The target is coenzyme PQQ synthesis protein D (PqqD).

Target sequence: MKLTQGTLDKLSDILGQSDYIVRYERGNFQSGWCLLESKKVVVLNKYLDLEGKINTLLDLIPQVSIDIDKLTHESQLLYDDIIKKANLIDPA

Starting minibinder sequence: NPPPEIRMGMPVKGLSAEEIENSGQELKAIQARILKEQGVSDELIALFKQAMDKYIAKQAEEAANQ

Folding the sequences together gives this model.
């Protein structure tokens, strides 16, 4: 996967299309996510470099609920690829 | 009747227990602020903070036992 702003944007689109609130925040923390009832929040450390942001999202997306029916076709293809690769690295 | 659904995660690989505690407490404060901005009640945010404290403590304990 290429480490570009375009890649980061496409990963963020998967979350945004599934109604996640995605925020970049300053601070001394590693990033994280939470689900509280119907609210879905992802916080990324604003000071991570591009590779760090991309890797954080690649690790996060398989762990969270994604509303596939709301994804664009492009986002569905990317999501499927992310899940396939996650299963190859850490098979159940 | 059922308790509110609360789930969370943060990267912990390679972090010490102290780093997990510090990172988790800052993340908790940020997430609580965002939830408040999104209209979540103070009562539900308090339950979130309690769940987050348990999560952070569990992660820090696991790191300390390695």
């Amino acid at each position: 996967m290429k480490l570009t702003q375009g890649t980061l944007d496409k990963l963020s689109d998967i979350l945004g299309q599934s109604d996640y609130i995605v925020r970049y925040e300053r601070g001394n923390f590693q990033s994280g996510w939470c689900l509280l009832e119907s609210k879905k929040v992802v916080v990324l450390n604003k000071y991570l470099d591009l590779e760090g942001k991309i890797n954080t999202l690649l690790d996060l997306i398989p762990q969270v609920s994604i509303d596939i029916d709301k994804l664009t076709h492009e986002s569905q293809l990317l999501y499927d690829d992310i899940i396939k690769k996650a299963n190859l690295i850490d098979p159940a | 009747n059922p308790p509110p659904e609360i789930r969370m995660g943060m990267p912990v690989k390679g972090l010490s227990a102290e780093e997990i505690e510090n990172s988790g407490q800052e993340l908790k404060a940020i997430q609580a602020r965002i939830l408040k901005e999104q209209g979540v009640s103070d009562e539900l945010i308090a339950l979130f903070k309690q769940a987050m404290d348990k999560y952070i403590a569990k992660q820090a304990e696991e790191a300390a036992n390695q």

Every structure and binding outcome here is a prediction from a modeled interface, and none is a measurement.

Does E5R/P11Q/N22R damage the interface between this binder and the target? No, it is predicted to benefit binding. In the loop after the binder's strand, Q11 keeps proline's contact with target Q30 and adds a backbone hydrogen bond to target S31, plausibly because glutamine has the backbone NH that proline lacks. In the first helix, R22 bonds to the backbone of target N28, which N22 only grazes. Loop residue R5 preserves the backbone bonds to target E37. The mutations share the credit, and this candidate becomes the parent sequence.

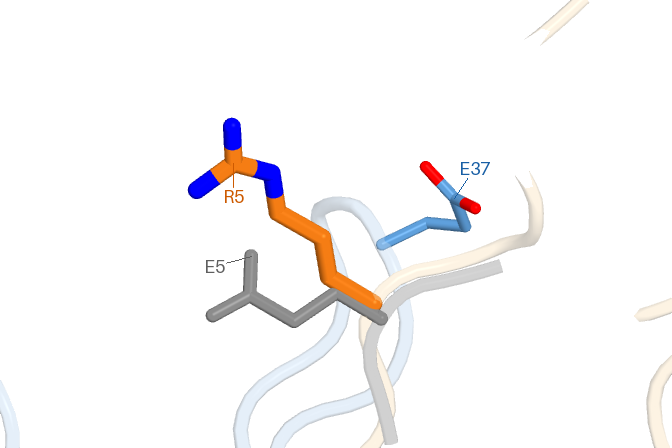
E5R beside target E37, with the old side chain gray, the new one orange and the target's residues blue. Each close-up shows one of several predicted models, with close polar atoms joined by dashes; the text follows the consensus of the predictions, so the two can differ.

True or false: with L44K, the binder no longer binds as well as the parent sequence? False; it is now predicted to bind better. In the binder's second helix, leucine rests against target L36, whereas lysine lies along target E37 and forms a salt bridge with it. Pairing opposite charges probably explains the gain, and L44K is carried forward.

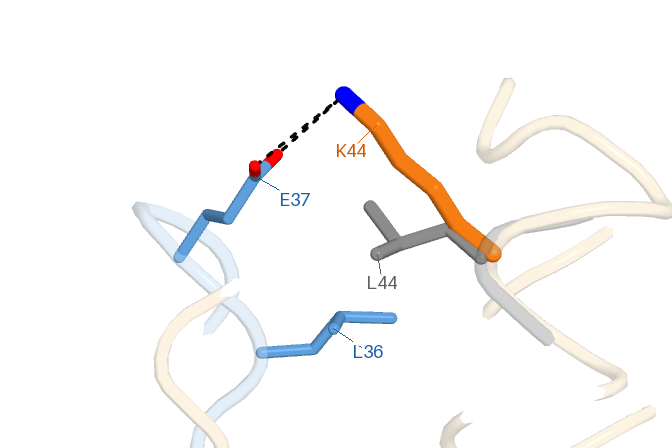
L44K with target L36 and E37.

Is R7I/Q11S/Q31M an improvement over the parent sequence? No, its predicted binding is on par. In the first helix, M31 extends glutamine's contact with target C34 to target G32, W33 and V43. On the strand, I7 keeps its backbone bond to target L35 but stops packing against it, while S11 retains the backbone bond to target S31. Gains and losses may cancel, and the parent sequence stays.

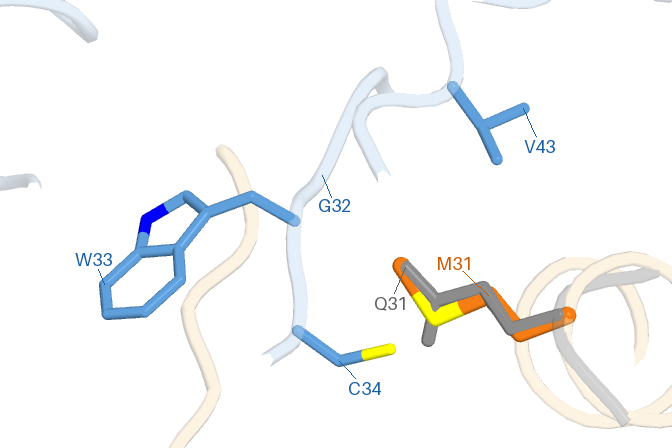
Q31M with target G32, W33, C34 and V43.

What happens to affinity when M10Q/I30L/V40E is introduced? Predicted affinity falls sharply, and the candidate is dropped. Binder strand position 10 only brushes the target with either side chain. In the first helix, L30 keeps isoleucine's contacts with target E25 and F29 but loses V43. Loop residue V40 touches target K39, and its replacement also meets target L36. A charge against that hydrophobic side chain may be costly, though this candidate cannot separate the causes.

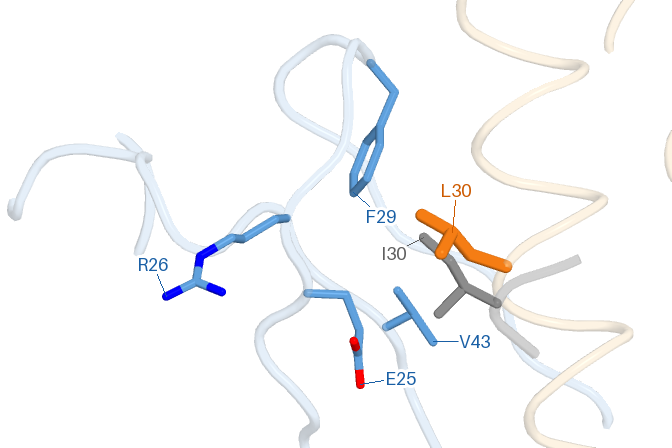
I30L with target E25, R26, F29 and V43.

How does Q50E stack up against the parent sequence? It is roughly level in predicted binding and is not kept. This position in the second helix makes no lasting target contact as either residue, which probably explains why the new charge matters little.

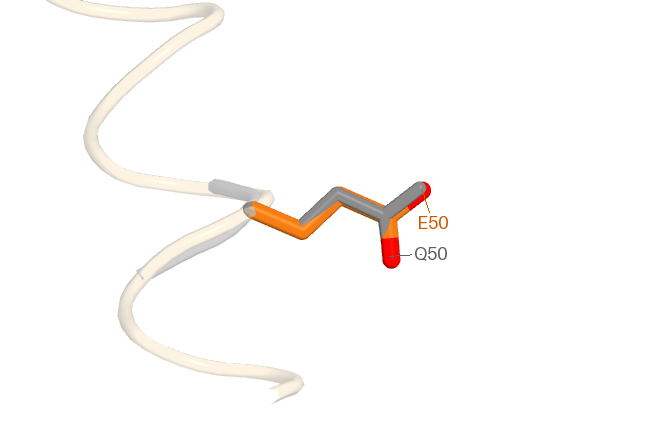
Q50E, with no target residue near enough to draw.

Does P3L/R7E/S23Q harm the interface? No, binding is predicted to improve. In the first helix, S23 touches target F29 and bonds to the backbone of target Q30; the longer Q23 lies against target N28 and F29 and bonds to the N28 backbone. Binder E26 gains a hydrogen bond to N28 as binder R22 loses its own. E7 stops packing against target L35 but keeps their backbone bond, and position 3 remains free of steady contact. A better fit to the target loop is a plausible cause, though S23Q is not tested alone. This becomes the parent sequence.

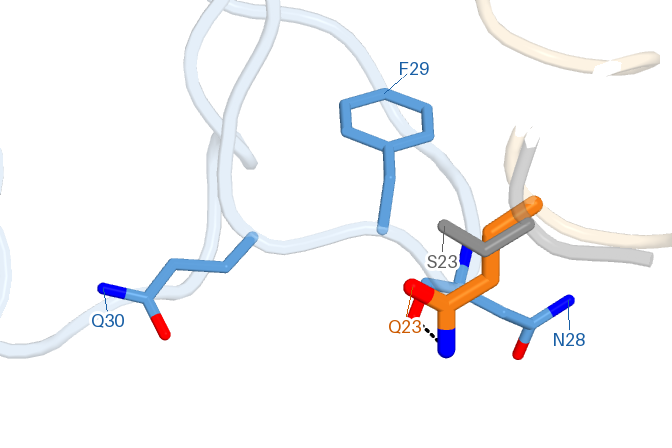
S23Q with target N28, F29 and Q30.

True or false: K44I leaves the binder weaker than the parent sequence? True, it is predicted to bind less well, so lysine stays. Isoleucine gives up the salt bridge with target E37 and settles against target L36, much like the original leucine. Binder P4 also loses contact with both residues. The charge pair again appears more valuable here than hydrophobic packing.

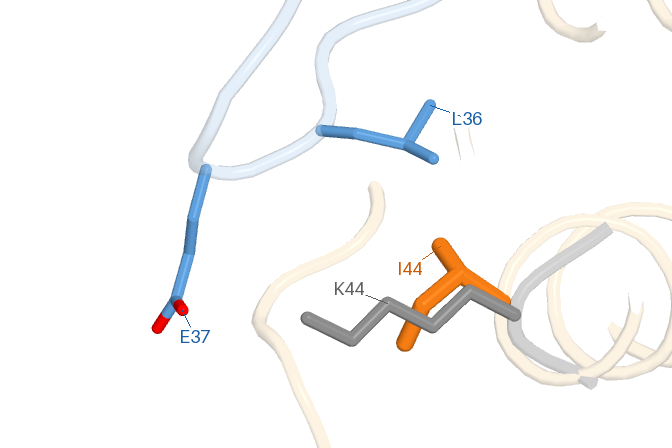
K44I with target L36 and E37.

Does E26D/I30W/Q31M improve on the parent sequence? No, modeled binding is comparable, and these helix mutations are not adopted. The shorter D26 keeps target F29 but loses the hydrogen bonds to target N28. W30 trades contact with target V43 for a bond to the backbone of target R26, and M31 spreads from target C34 onto G32 and W33. Binder R33 loses its salt bridge with target E25. The added contacts may offset the lost ones.

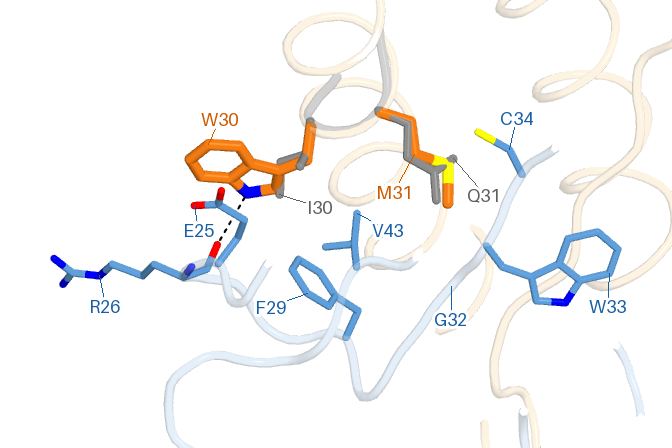
I30W/Q31M with target E25, R26, F29, G32, W33, C34 and V43.

What does E7Y/I34V/L35M do to affinity? Computed affinity drops steeply, so the parent sequence stands. Y7 shifts its packing from target W33 to target L35 and keeps the backbone bond. In the first helix, V34 still touches target R23 and V41, and M35 adds target C34 to its contact with target L36. Binder E26 loses a hydrogen bond to target N28, but the contacts do not clearly explain so large a fall.

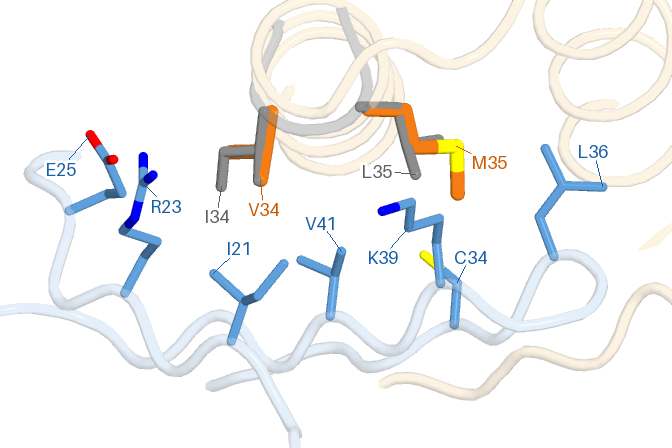
I34V/L35M with target R23, C34, L36 and V41 among the residues drawn.

How does E7P/Q23I/L35Q compare with the parent sequence? It is far behind in predicted binding and is discarded. P7 keeps a backbone bond to target L35 but leaves target W33, and proline generally suits strands poorly. I23 still touches target N28 and F29, yet its side chain cannot hydrogen bond. Q35 puts a polar group where leucine meets target L36. Any of these could contribute.

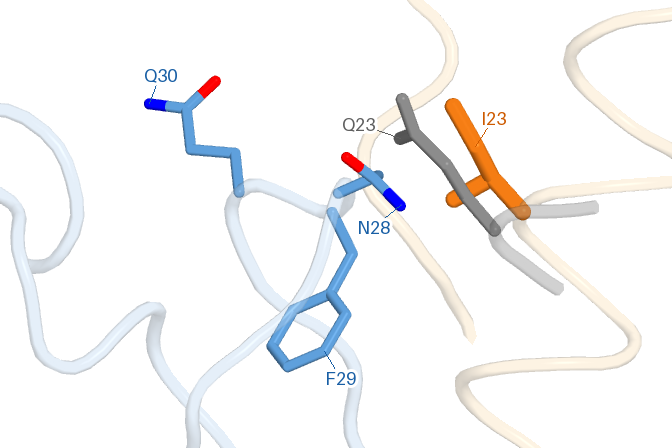
Q23I with target N28, F29 and Q30.

Does P4Q/Q11L/L27Y damage the interface? Yes, binding is expected to suffer, and the mutations are left behind. Q4 loses the loop proline's packing against target L36 and E37. L11 keeps its backbone bond and gains packing with target S31, T56 and D59. In the first helix, Y27 loses leucine's contact with target S31 but bonds to the backbone of target W33. The new contacts apparently fail to make up for losing the proline or accommodating the tyrosine.

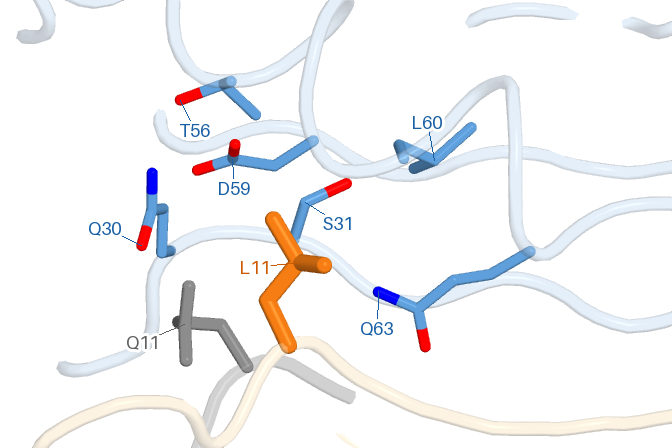
Q11L with target Q30, S31, T56, D59, L60 and Q63.

True or false: with R5E, the binder falls short of the parent sequence? False; it is predicted to bind about as well. Either residue touches target L35 and pairs with target E37 through the backbone, which may be why reversing the charge has little effect. The parent sequence keeps R5.

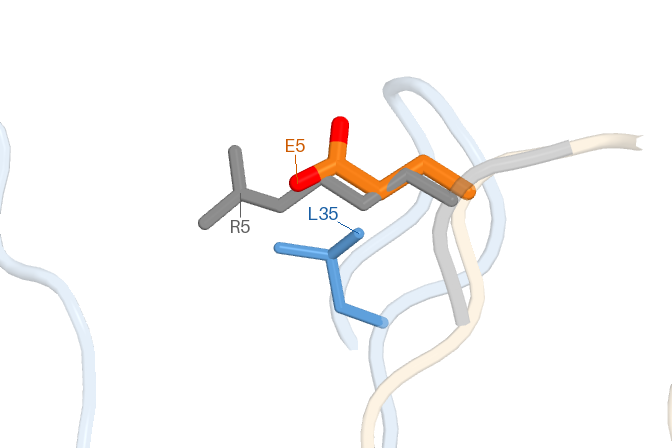
R5E beside target L35.

Is I30L alone an improvement? No, it is on par in predicted binding, and isoleucine stays. Leucine again keeps target E25 and F29 while losing target V43. That loss seems tolerable, which points to M10Q, V40E or the combination as the source of the earlier large drop, although the parent sequence has since changed.

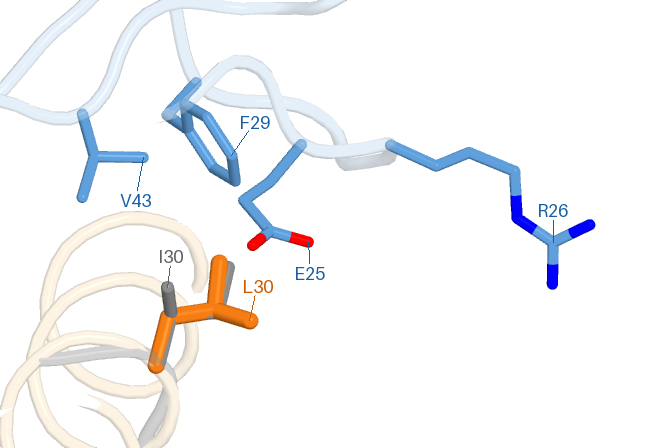
I30L with target E25, R26, F29 and V43.

What happens to affinity when G9S enters the binder's strand? Predicted affinity holds steady. Serine preserves glycine's backbone bond with target W33 and adds packing against that residue. There seems to be room for a small side chain but no clear reward, and glycine is retained.

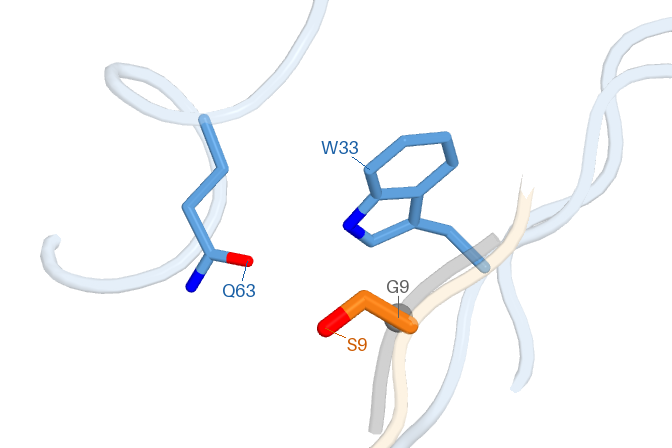
G9S with target W33 and Q63.

Where does G9V/Q11N/E26S stand against the parent sequence? It is far behind in modeled binding and is not kept. V9 and N11 preserve their backbone bonds, with V9 now touching target W33 and N11 adding a hydrogen bond to target Q30. S26 hardly reaches target N28 and F29, giving up glutamate's hydrogen bonds and packing. That loss may be responsible, as may crowding from a branched valine at binder position 9.

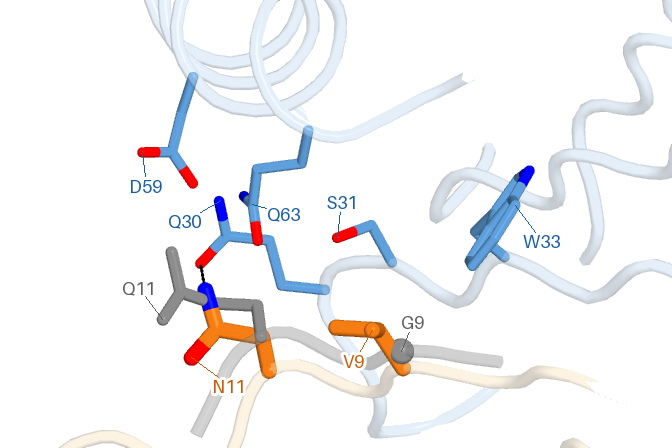
G9V/Q11N with target Q30, S31, W33, D59 and Q63.

Does G9Q/R33L/L35W hurt the interface? Yes, predicted binding suffers greatly, and the parent sequence is unchanged. Q9 adds packing and a hydrogen bond with target W33. In the first helix, L33 loses arginine's salt bridge to target E25. Binder W35 reaches beyond target L36 to target C34, L35, K39 and V41, while binder E26 loses some of its contact with target N28. The salt bridge also disappears in the level E26D/I30W/Q31M candidate, so excess bulk may be part of the problem here.

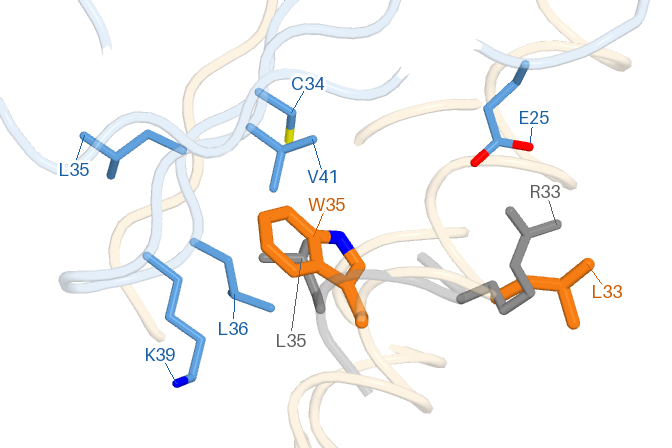
R33L/L35W with target E25, C34, L35, L36, K39 and V41.

True or false: E7F/L27I/K44M weakens binding relative to the parent sequence? True, it is predicted to bind far less well and is set aside. F7 adds packing against target L35, but I27 loses leucine's contacts with target S31 and V43. M44 exchanges the salt bridge to target E37 for contact with target L36. That exchange probably hurts, in line with leucine and isoleucine there, though the other mutations may add to the cost.

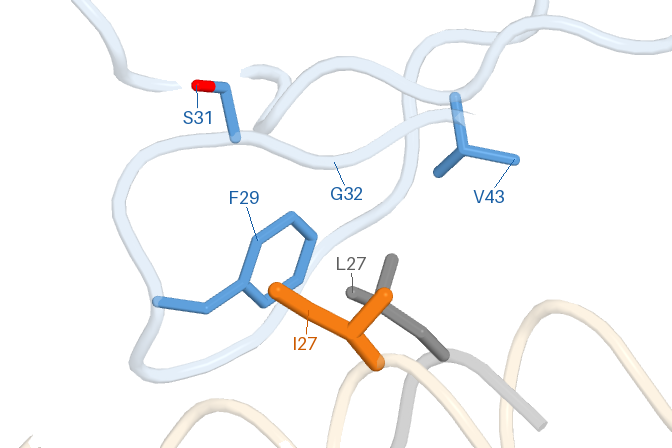
L27I with target F29, S31, G32 and V43.

Is E26N an improvement over the parent sequence? No, predicted binding is about equal, and glutamate stays. Asparagine loses the packing against target N28 and the bond to its backbone, but retains another hydrogen bond to it and still touches target F29. A negative charge therefore seems unnecessary at binder position 26.

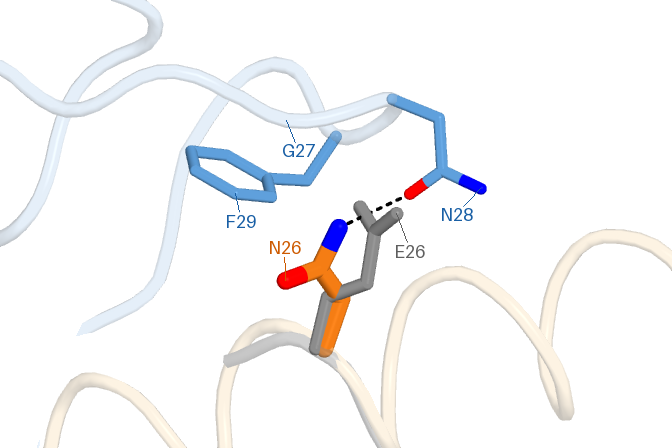
E26N with target G27, N28 and F29.

What happens to affinity with Q11N alone? Computed affinity holds steady, so glutamine remains. Asparagine keeps the backbone bond to target S31 and the contact with target Q30, and its extra hydrogen bond to Q30 brings no evident gain. The large loss with G9V/Q11N/E26S thus probably involves G9V, E26S or both.

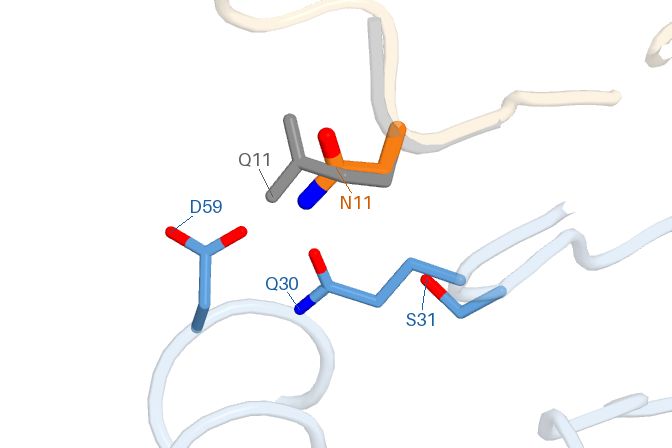
Q11N with target Q30, S31 and D59.

The best design overall carries P3L/E5R/R7E/P11Q/N22R/S23Q/L44K. It is predicted to bind far better than the starting design, and its interface is modeled with confidence.

Final sequence: NPLPRIEMGMQVKGLSAEEIERQGQELKAIQARILKEQGVSDEKIALFKQAMDKYIAKQAEEAANQ

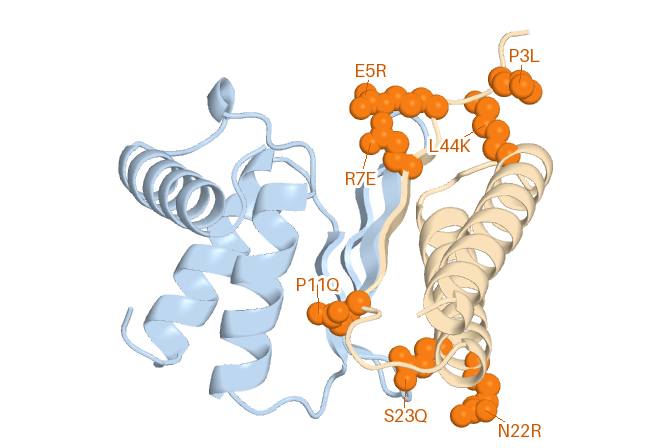
The final complex, with the target pale blue, the binder pale orange and side chains that differ from the start as orange spheres.

Against PqqD, the predictions favor a binder that pairs its backbone with the target's: binder positions 5, 7, 9 and 11 bond to target E37, L35, W33 and S31, respectively. Position 5 accepts either charge, and position 9 accepts glycine or serine. Position 11 does as well with asparagine as with glutamine, and both make a backbone bond that proline does not. Binder P4, I6 and M8 supply hydrophobic contact around target C34 and L36.

Along the first helix, the favored design offers hydrogen-bonding side chains to the target loop at N28 and F29, with glutamine at position 23 and glutamate or asparagine at 26. Hydrophobic binder residues L27, I30, I34 and L35 cover target F29, V43, V41 and L36, and leucine also serves at position 30. Binder R33 pairs with target E25. The clearest single preference is in the second helix, for lysine at position 44 opposite target E37.

The predictions argue against a hydrophobic residue at binder position 44. More tentatively, because these mutations appear only in combinations, they discourage valine or glutamine at 9, serine at 26, glutamate at 40, and replacing binder P4, L27 or L35. Extra contacts alone do not reliably improve predicted binding; the favored design keeps the backbone pairing, hydrophobic fit and salt bridge to target E37 together.